The target is the UPF0250 protein DEQ32_07065 from Gammaproteobacteria: MNELEAPNISFPCDYPIKVVGDTRAGLHEDVYEIVLKHDPSLTTDKVSQRTSRKGNFISISFMLRAVGQEQLEALFDDLKKLEAVRMVL

The starting binder is a nanobody, numbered sequentially along its chain: QVQLQESGGGLVQAGGSLRLSCAASERSLSTYPNGWYRQAPGKEREFVATINPIGYTSYADSVKGRFTISRDNAKNTVYLQMNSLKPEDTAVYYCAAWDLRNLDEPAYWGQGTQVTVSS

Modelled complex:
């Protein structure tokens, strides 16, 4: 594994993202729709979810086809608009 | 391997401020998500703040508006600026970094630095 890297992201790349939010109906679907808007190649097999031990939080993980800094910034801005989203990695 | 070393903890009166630092060795922090967690006696370690590679930040509700995470890439250091400190902020504070191969939990942790807030 080559772990000596420049601080900049080289586009295009496959970029892993994790969203953590409050458990509520429809959060997975809302996140999926937002990511799909920014990455039309997204498919359900690139997305997974997991519930916290106490059930209060859900995490949603995806592999994004990242094509630029502006795309990522717009994606994160949209995700943070969801009331239930607490953390985006 | 990433080794993380926290500094800047100490004793402070309520309402005061502290800045924690987390210096990393061997690899650049800027290509990974980084964060701060804290653990009070008898409690589980809890999320405080994160910063991702493009600079987006997230905060626990209990610290929003009072704490700020930042990163200095030239120094390979992540900071936590803590303002308006409360006794409830008393804890050991841990620096954390994720490996992009698995974002479920931080892959690397510092040794921790004690923050004590007296009334």
């Amino acid at each position: 594994m080559n772990e000596l890297e420049a601080p900049n992201i080289s586009f295009p790349c496959d970029y892993p993202i994790k969203v953590v939010g409050d458990t509520r109906a429809g959060l997975h679907e809302d996140v999926y729709e937002i990511v799909l808007k920014h990455d039309p190649s997204l498919t359900t097999d690139k997305v997974s979810q997991r519930t916290s031990r106490k059930g209060n939080f859900i995490s949603i993980s995806f592999m994004l086809r990242a094509v630029g800094q502006e795309q990522l910034e717009a994606l994160f801005d949209d995700l943070k608009k969801l009331e239930a989203v607490r953390m985006v990695l | 391997q990433v080794q993380l070393q926290e500094s800047g903890g100490g004793l402070v009166q309520a309402g005061g401020s502290l800045r924690l630092s987390c210096a990393a060795s061997e690899r650049s922090l800027s290509t990974y998500p980084n964060g701060w967690y804290r653990q009070a006696p008898g409690k589980e370690r809890e999320f405080v703040a994160t910063i991702n590679p493009i600079g987006y930040t997230s905060y626990a509700d209990s610290v929003k508006g009072r704490f700020t995470i930042s990163r200095d890439n030239a120094k390979n250091t992540v900071y936590l600026q803590m303002n308006s400190l409360k006794p409830e902020d008393t804890a050991v504070y841990y620096c954390a970094a994720w490996d992009l191969r698995n974002l479920d939990e931080p892959a690397y942790w510092g040794q921790g630095t004690q923050v004590t807030v007296s009334s």

All structures and outcomes here are computed, so each verdict reflects a predicted interface and not a measured affinity.

The first variant combines S30T in CDR1 with N52P in CDR2, and predicted affinity is essentially unchanged. Binder position 30 makes no steady contact with either side chain. Asn52 only grazes target Phe76, Val88 and Leu89, whereas proline rests against Phe76 and Leu89. This added nonpolar contact brings the pair no evident benefit, and the starting design remains the running best.

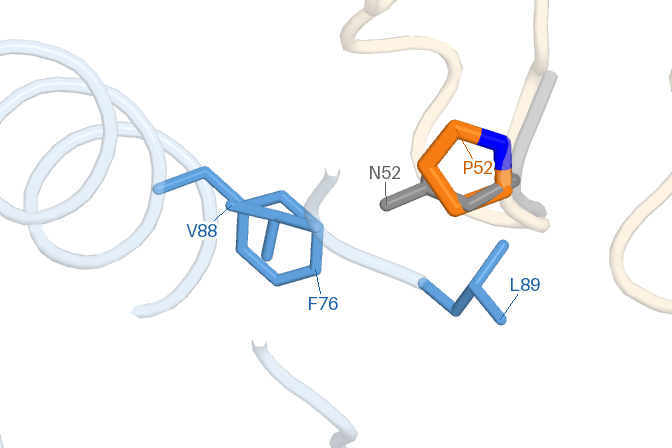
N52P is shown with the old side chain in gray, the new one in orange, and target Phe76, Val88 and Leu89 in blue. Throughout, dashed lines are the polar contacts of just the one model drawn; the text counts only contacts that most of the models share.

Pairing P53A with Y59W, both in CDR2, has a neutral predicted effect, and neither is kept. Before and after, binder position 53 merely brushes target Tyr15, as position 59 does target Arg86. Even the larger tryptophan ring finds no more surface to cover.

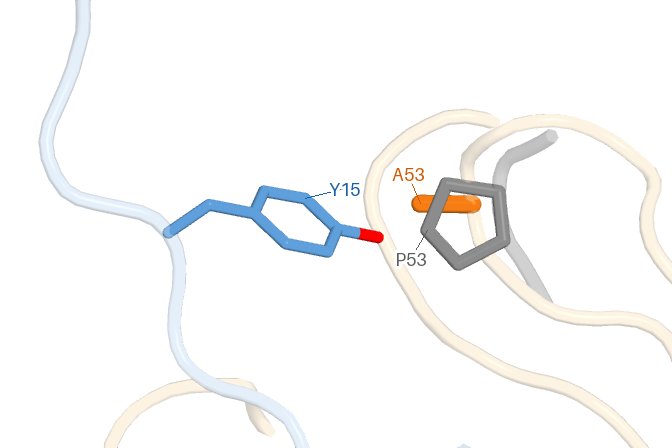
P53A is shown beside target Tyr15.

With N52D and S58M in CDR2, the nanobody is less likely to bind, by the model, and the pair is dropped. Asp52 lies against target Phe76, placing a charge beside a nonpolar ring. Ser58 touches target Met87 and hydrogen-bonds to the Val88 backbone; methionine keeps Met87 and reaches Lys80 but gives up that bond. Either mutation could account for the loss.

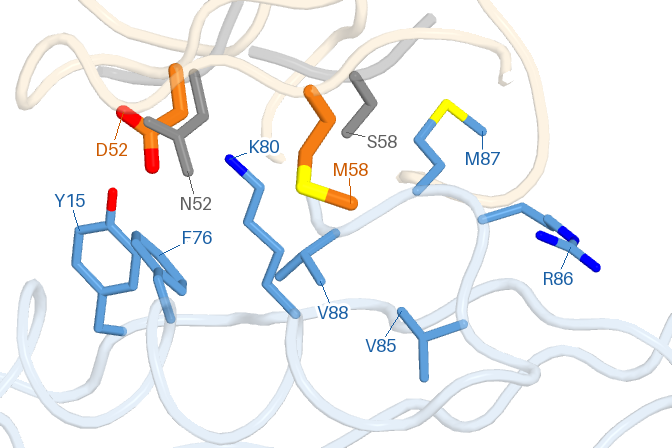
S58M and N52D are shown with target Tyr15, Phe76, Lys80 and Val85 through Val88.

The CDR2 mutations T50P and I54L are together expected to hurt, and are discarded. Pro50 retains threonine's contacts with target Met87 and Leu89. Ile54 sits against Gln69, Leu72, Glu73 and Phe76 on a target helix, while leucine keeps only Leu72 and Phe76 and adds Pro7. Binder Ser58 also loses its hydrogen bond to target Val88. Proline, which lacks a backbone NH, may disturb CDR2, but its effect cannot be separated from leucine's.

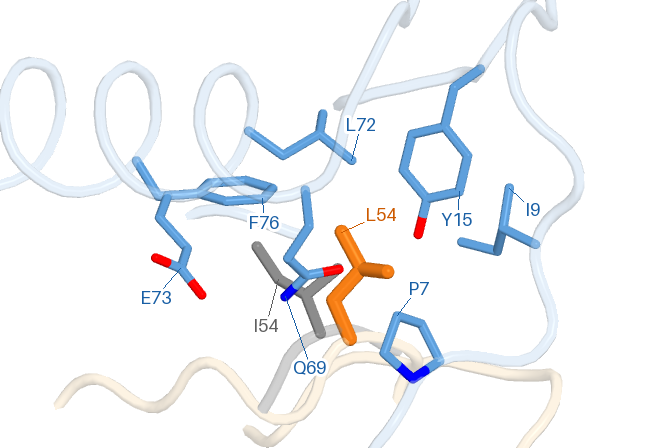
I54L is shown among target Pro7, Ile9, Tyr15, Gln69, Leu72, Glu73 and Phe76.

R27K, in CDR1, leaves predicted affinity about where it was and is not adopted. Both side chains are positively charged, and neither engages the target consistently.

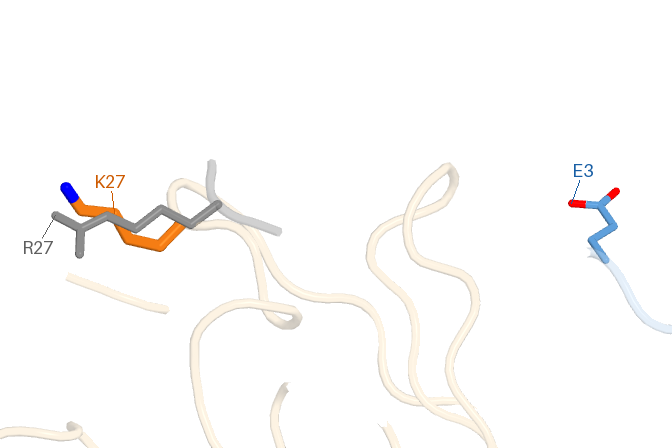
R27K is shown with target Glu3.

N52F produces a large predicted loss and is rejected. Asn52 makes only glancing contact with target Phe76, Val88 and Leu89, and with phenylalanine the nanobody can no longer be placed reliably on the target. There are thus no new contacts to interpret, although the tolerance of proline suggests a space too small for an aromatic ring.

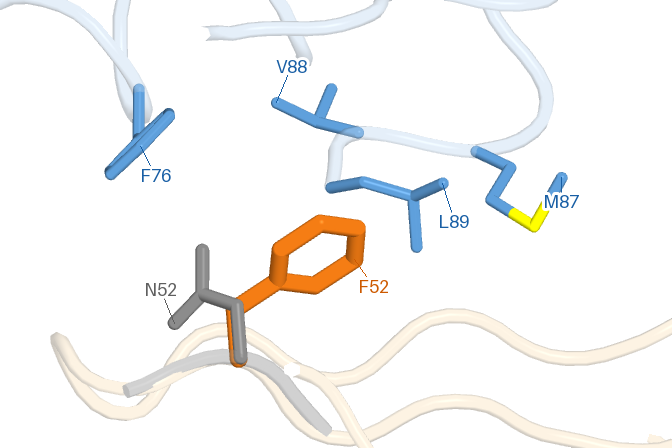
N52F, laid onto the earlier design's pose, is shown with target Phe76, Met87, Val88 and Leu89.

For Y56N in CDR2, the predicted effect is negligible, so the running best stands. Tyr56 leans on target Phe76 and Lys80 and hydrogen-bonds to Asp77; asparagine still meets Phe76 and bonds to Lys80 instead. Meanwhile, binder Asn52 settles against target Phe76, and binder Leu103 exchanges target Pro16 for Leu89. The tyrosine ring appears dispensable.

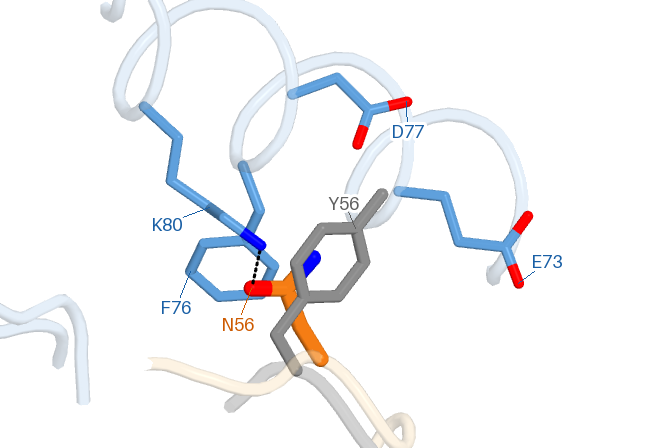
Y56N is shown with target Glu73, Phe76, Asp77 and Lys80.

A variant carrying Y56I and Y59D is about as likely to bind as the running best, by the model, and is set aside. Ile56 preserves the contacts with target Phe76 and Lys80 without the hydrogen bond to Asp77. Asp59 could in principle pair with target Arg86, but like tyrosine it hardly reaches that residue.

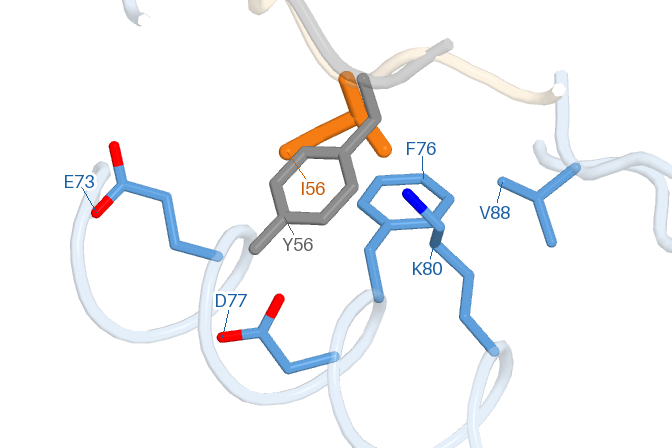
Y56I is shown with target Glu73, Phe76, Asp77, Lys80 and Val88.

Combining S58T with the CDR3 mutation W98Y gives no appreciable predicted change, and the starting design stays in place. Thr58 trades serine's hydrogen bond for broader contact across target Lys80, Met87 and Val88. At binder position 98, either aromatic ring covers target Leu89.

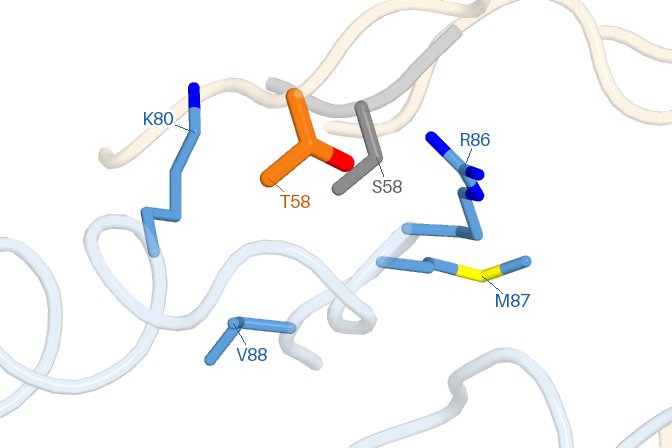
S58T is shown with target Lys80, Arg86, Met87 and Val88.

D104E, in CDR3, is expected neither to help nor to hurt, and is not retained. Aspartate forms a salt bridge with target Lys18 and touches Arg50. The longer glutamate bridges to both and adds a backbone hydrogen bond to Lys18, while binder Asn52 gains contact with target Phe76. Extra ion pairs may yield little because charges must shed water to form them.

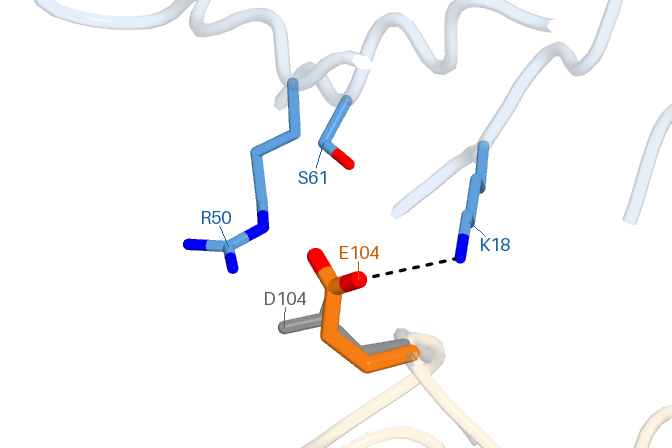
D104E is shown with target Lys18, Arg50 and Ser61.

With P53L, predicted affinity increases, and this variant becomes the running best. Proline scarcely reaches target Tyr15, whereas leucine lies against both Tyr15 and Ile9. Since alanine adds no contact here, the likely explanation is that a longer nonpolar side chain spans the gap and buries hydrophobic surface.

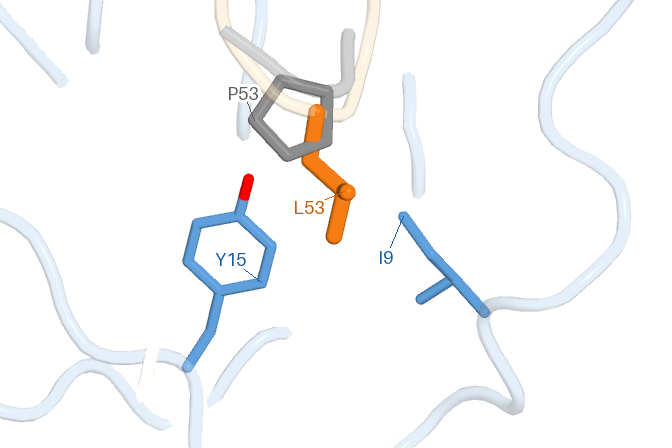
P53L is shown with target Ile9 and Tyr15.

On this new background, Y56S is predicted to be neutral and is not taken up. Tyrosine's contacts with target Phe76, Asp77 and Lys80, including the bond to Asp77, give way to contact with Phe76 and a hydrogen bond to Lys80, much as with asparagine. Binder Lys64 also comes near the like-charged target Arg86.

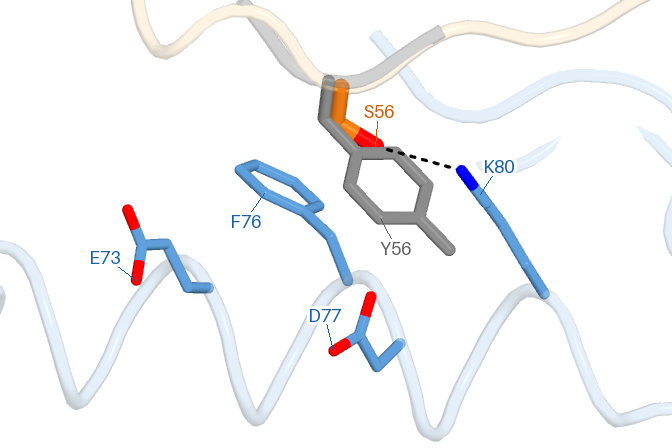
Y56S is shown with target Glu73, Phe76, Asp77 and Lys80.

S28P in CDR1 together with S58T yields a predicted gain, and both enter the running best. Neither serine nor proline at binder position 28 has a lasting target contact. Thr58 again replaces the hydrogen bond to target Val88 with packing across Lys80, Met87 and Val88, while binder Ile54 gains contact with target Tyr15 and a backbone hydrogen bond to Gln69. Because S58T is neutral alongside W98Y on the earlier background, the contacts do not settle which mutation is responsible.

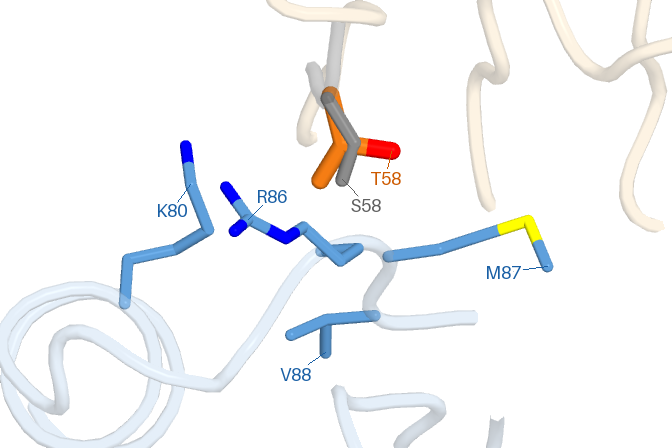
S58T is shown against target Lys80, Arg86, Met87 and Val88.

When I54F and Y56S are introduced together, the predicted effect is positive, and both are carried forward. Phe54 keeps isoleucine's contacts with target Tyr15, Gln69, Leu72 and Phe76 and extends to Ile9, though the backbone bond to Gln69 disappears. Ser56 again gives up target Asp77, stays on Phe76 and bonds to Lys80. Elsewhere, binder Leu100 gains target Tyr15, binder Asn52 loses target Leu89, and binder Lys64 approaches target Arg86. As Y56S alone is neutral on a similar background, the gain probably comes from the aromatic ring filling this hydrophobic patch more fully.

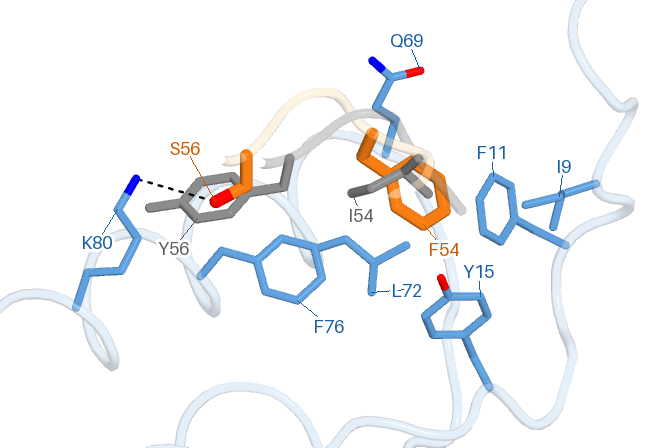
I54F and Y56S are shown with target Ile9, Phe11, Tyr15, Gln69, Leu72, Phe76 and Lys80.

L53I with T58W decreases predicted affinity, leaving the running best unchanged. Ile53 touches target Tyr15, just as leucine does in this background. Trp58 adds target Leu79 and Val85 to threonine's contacts, but binder Thr50, Ser56 and Leu100 respectively lose their contact with target Met87, hydrogen bond to Lys80 and contact with Pro16. The bulky indole may wedge the surfaces apart, although a cost from L53I cannot be excluded.

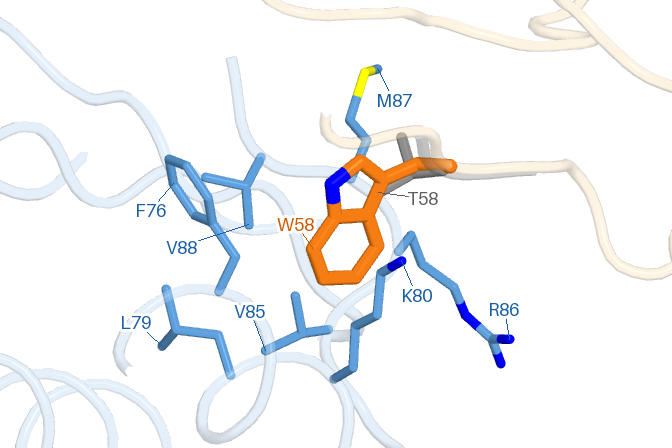
T58W is shown with target Phe76, Leu79, Lys80 and Val85 through Val88.

The combination of L53K and D104E is far less likely to bind, by the model, and is rejected. Lys53 keeps leucine's contact with target Tyr15 and adds Ile9, and binder Asn52 regains target Leu89. Asp104 by now bridges to both target Lys18 and Arg50; glutamate preserves these pairs but loses the backbone hydrogen bond to Lys18. The contacts alone do not explain so large a loss. Given the earlier neutral result for D104E, the likelier cause is the cost of placing lysine's charge in nonpolar surroundings.

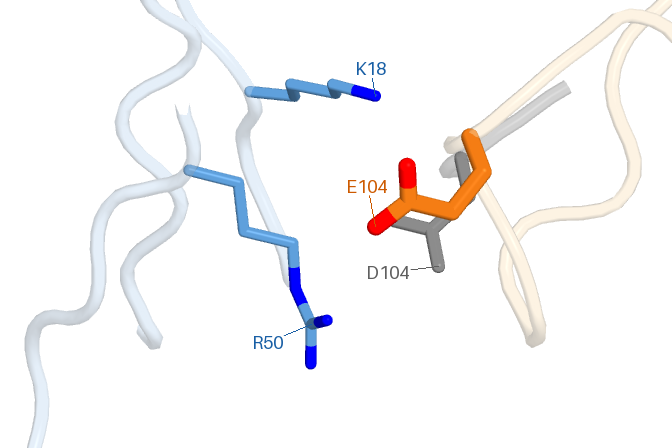
D104E is shown with target Lys18 and Arg50.

S30D makes little predicted difference and is not kept. Serine only skims target Pro7, and aspartate has no stable contact, consistent with CDR1 lying at the edge of the interface.

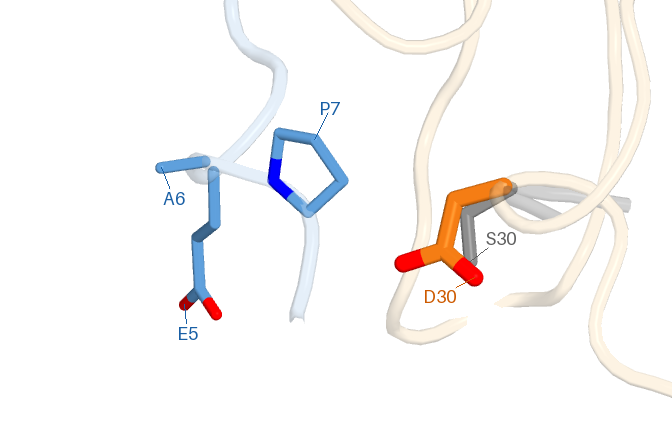
S30D is shown with target Glu5, Ala6 and Pro7.

The best design overall carries S28P, P53L, I54F, Y56S and S58T. Its interface is modelled with confidence, and it shows a large predicted gain over the starting nanobody.

Its sequence is: QVQLQESGGGLVQAGGSLRLSCAASERPLSTYPNGWYRQAPGKEREFVATINLFGSTTYADSVKGRFTISRDNAKNTVYLQMNSLKPEDTAVYYCAAWDLRNLDEPAYWGQGTQVTVSS

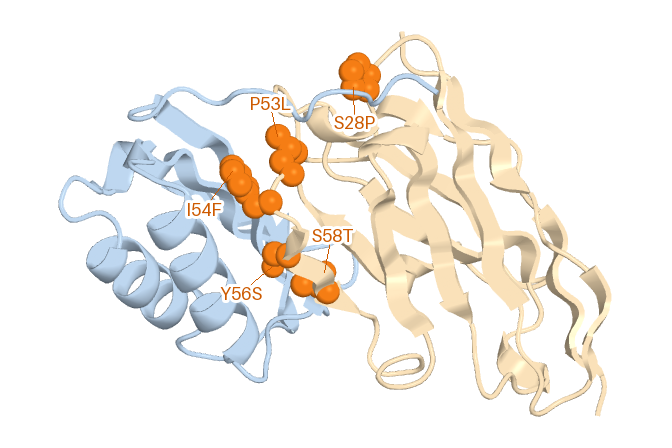
The final complex is shown with the target in pale blue, the binder in pale orange, and side chains that differ from the start as orange spheres.

Against this target, the predictions favor a binder whose CDR2 covers the hydrophobic surface formed by target Ile9, Tyr15, Leu72 and Phe76. Leucine at binder position 53 has the most direct support, followed by phenylalanine at 54. Position 56 accepts varied side chains, all of which touch target Phe76, while positions 52 and 58 appear to suit compact, uncharged ones: asparagine or proline at 52, and serine or threonine at 58.

Around this core, binder Phe47, Thr50 and Trp98 cover target Met87 and Leu89, and binder Leu100 and Leu103 lie along the target strand from Tyr15 to Lys18. Acidic side chains meet the basic ones, with binder Asp104 paired to target Lys18 and Arg50, and binder Asp61 to target Arg86. Most of these supporting roles rest on modelled contacts alone, and CDR1 offers little direct contact.

The predictions argue most clearly against phenylalanine at binder position 52. With less certainty, because the mutations come in pairs, they also disfavor a charge at 52 or 53, a large side chain at 58, and proline at 50 combined with leucine at 54. They favor added nonpolar bulk where it fills a gap without displacing the surrounding interface.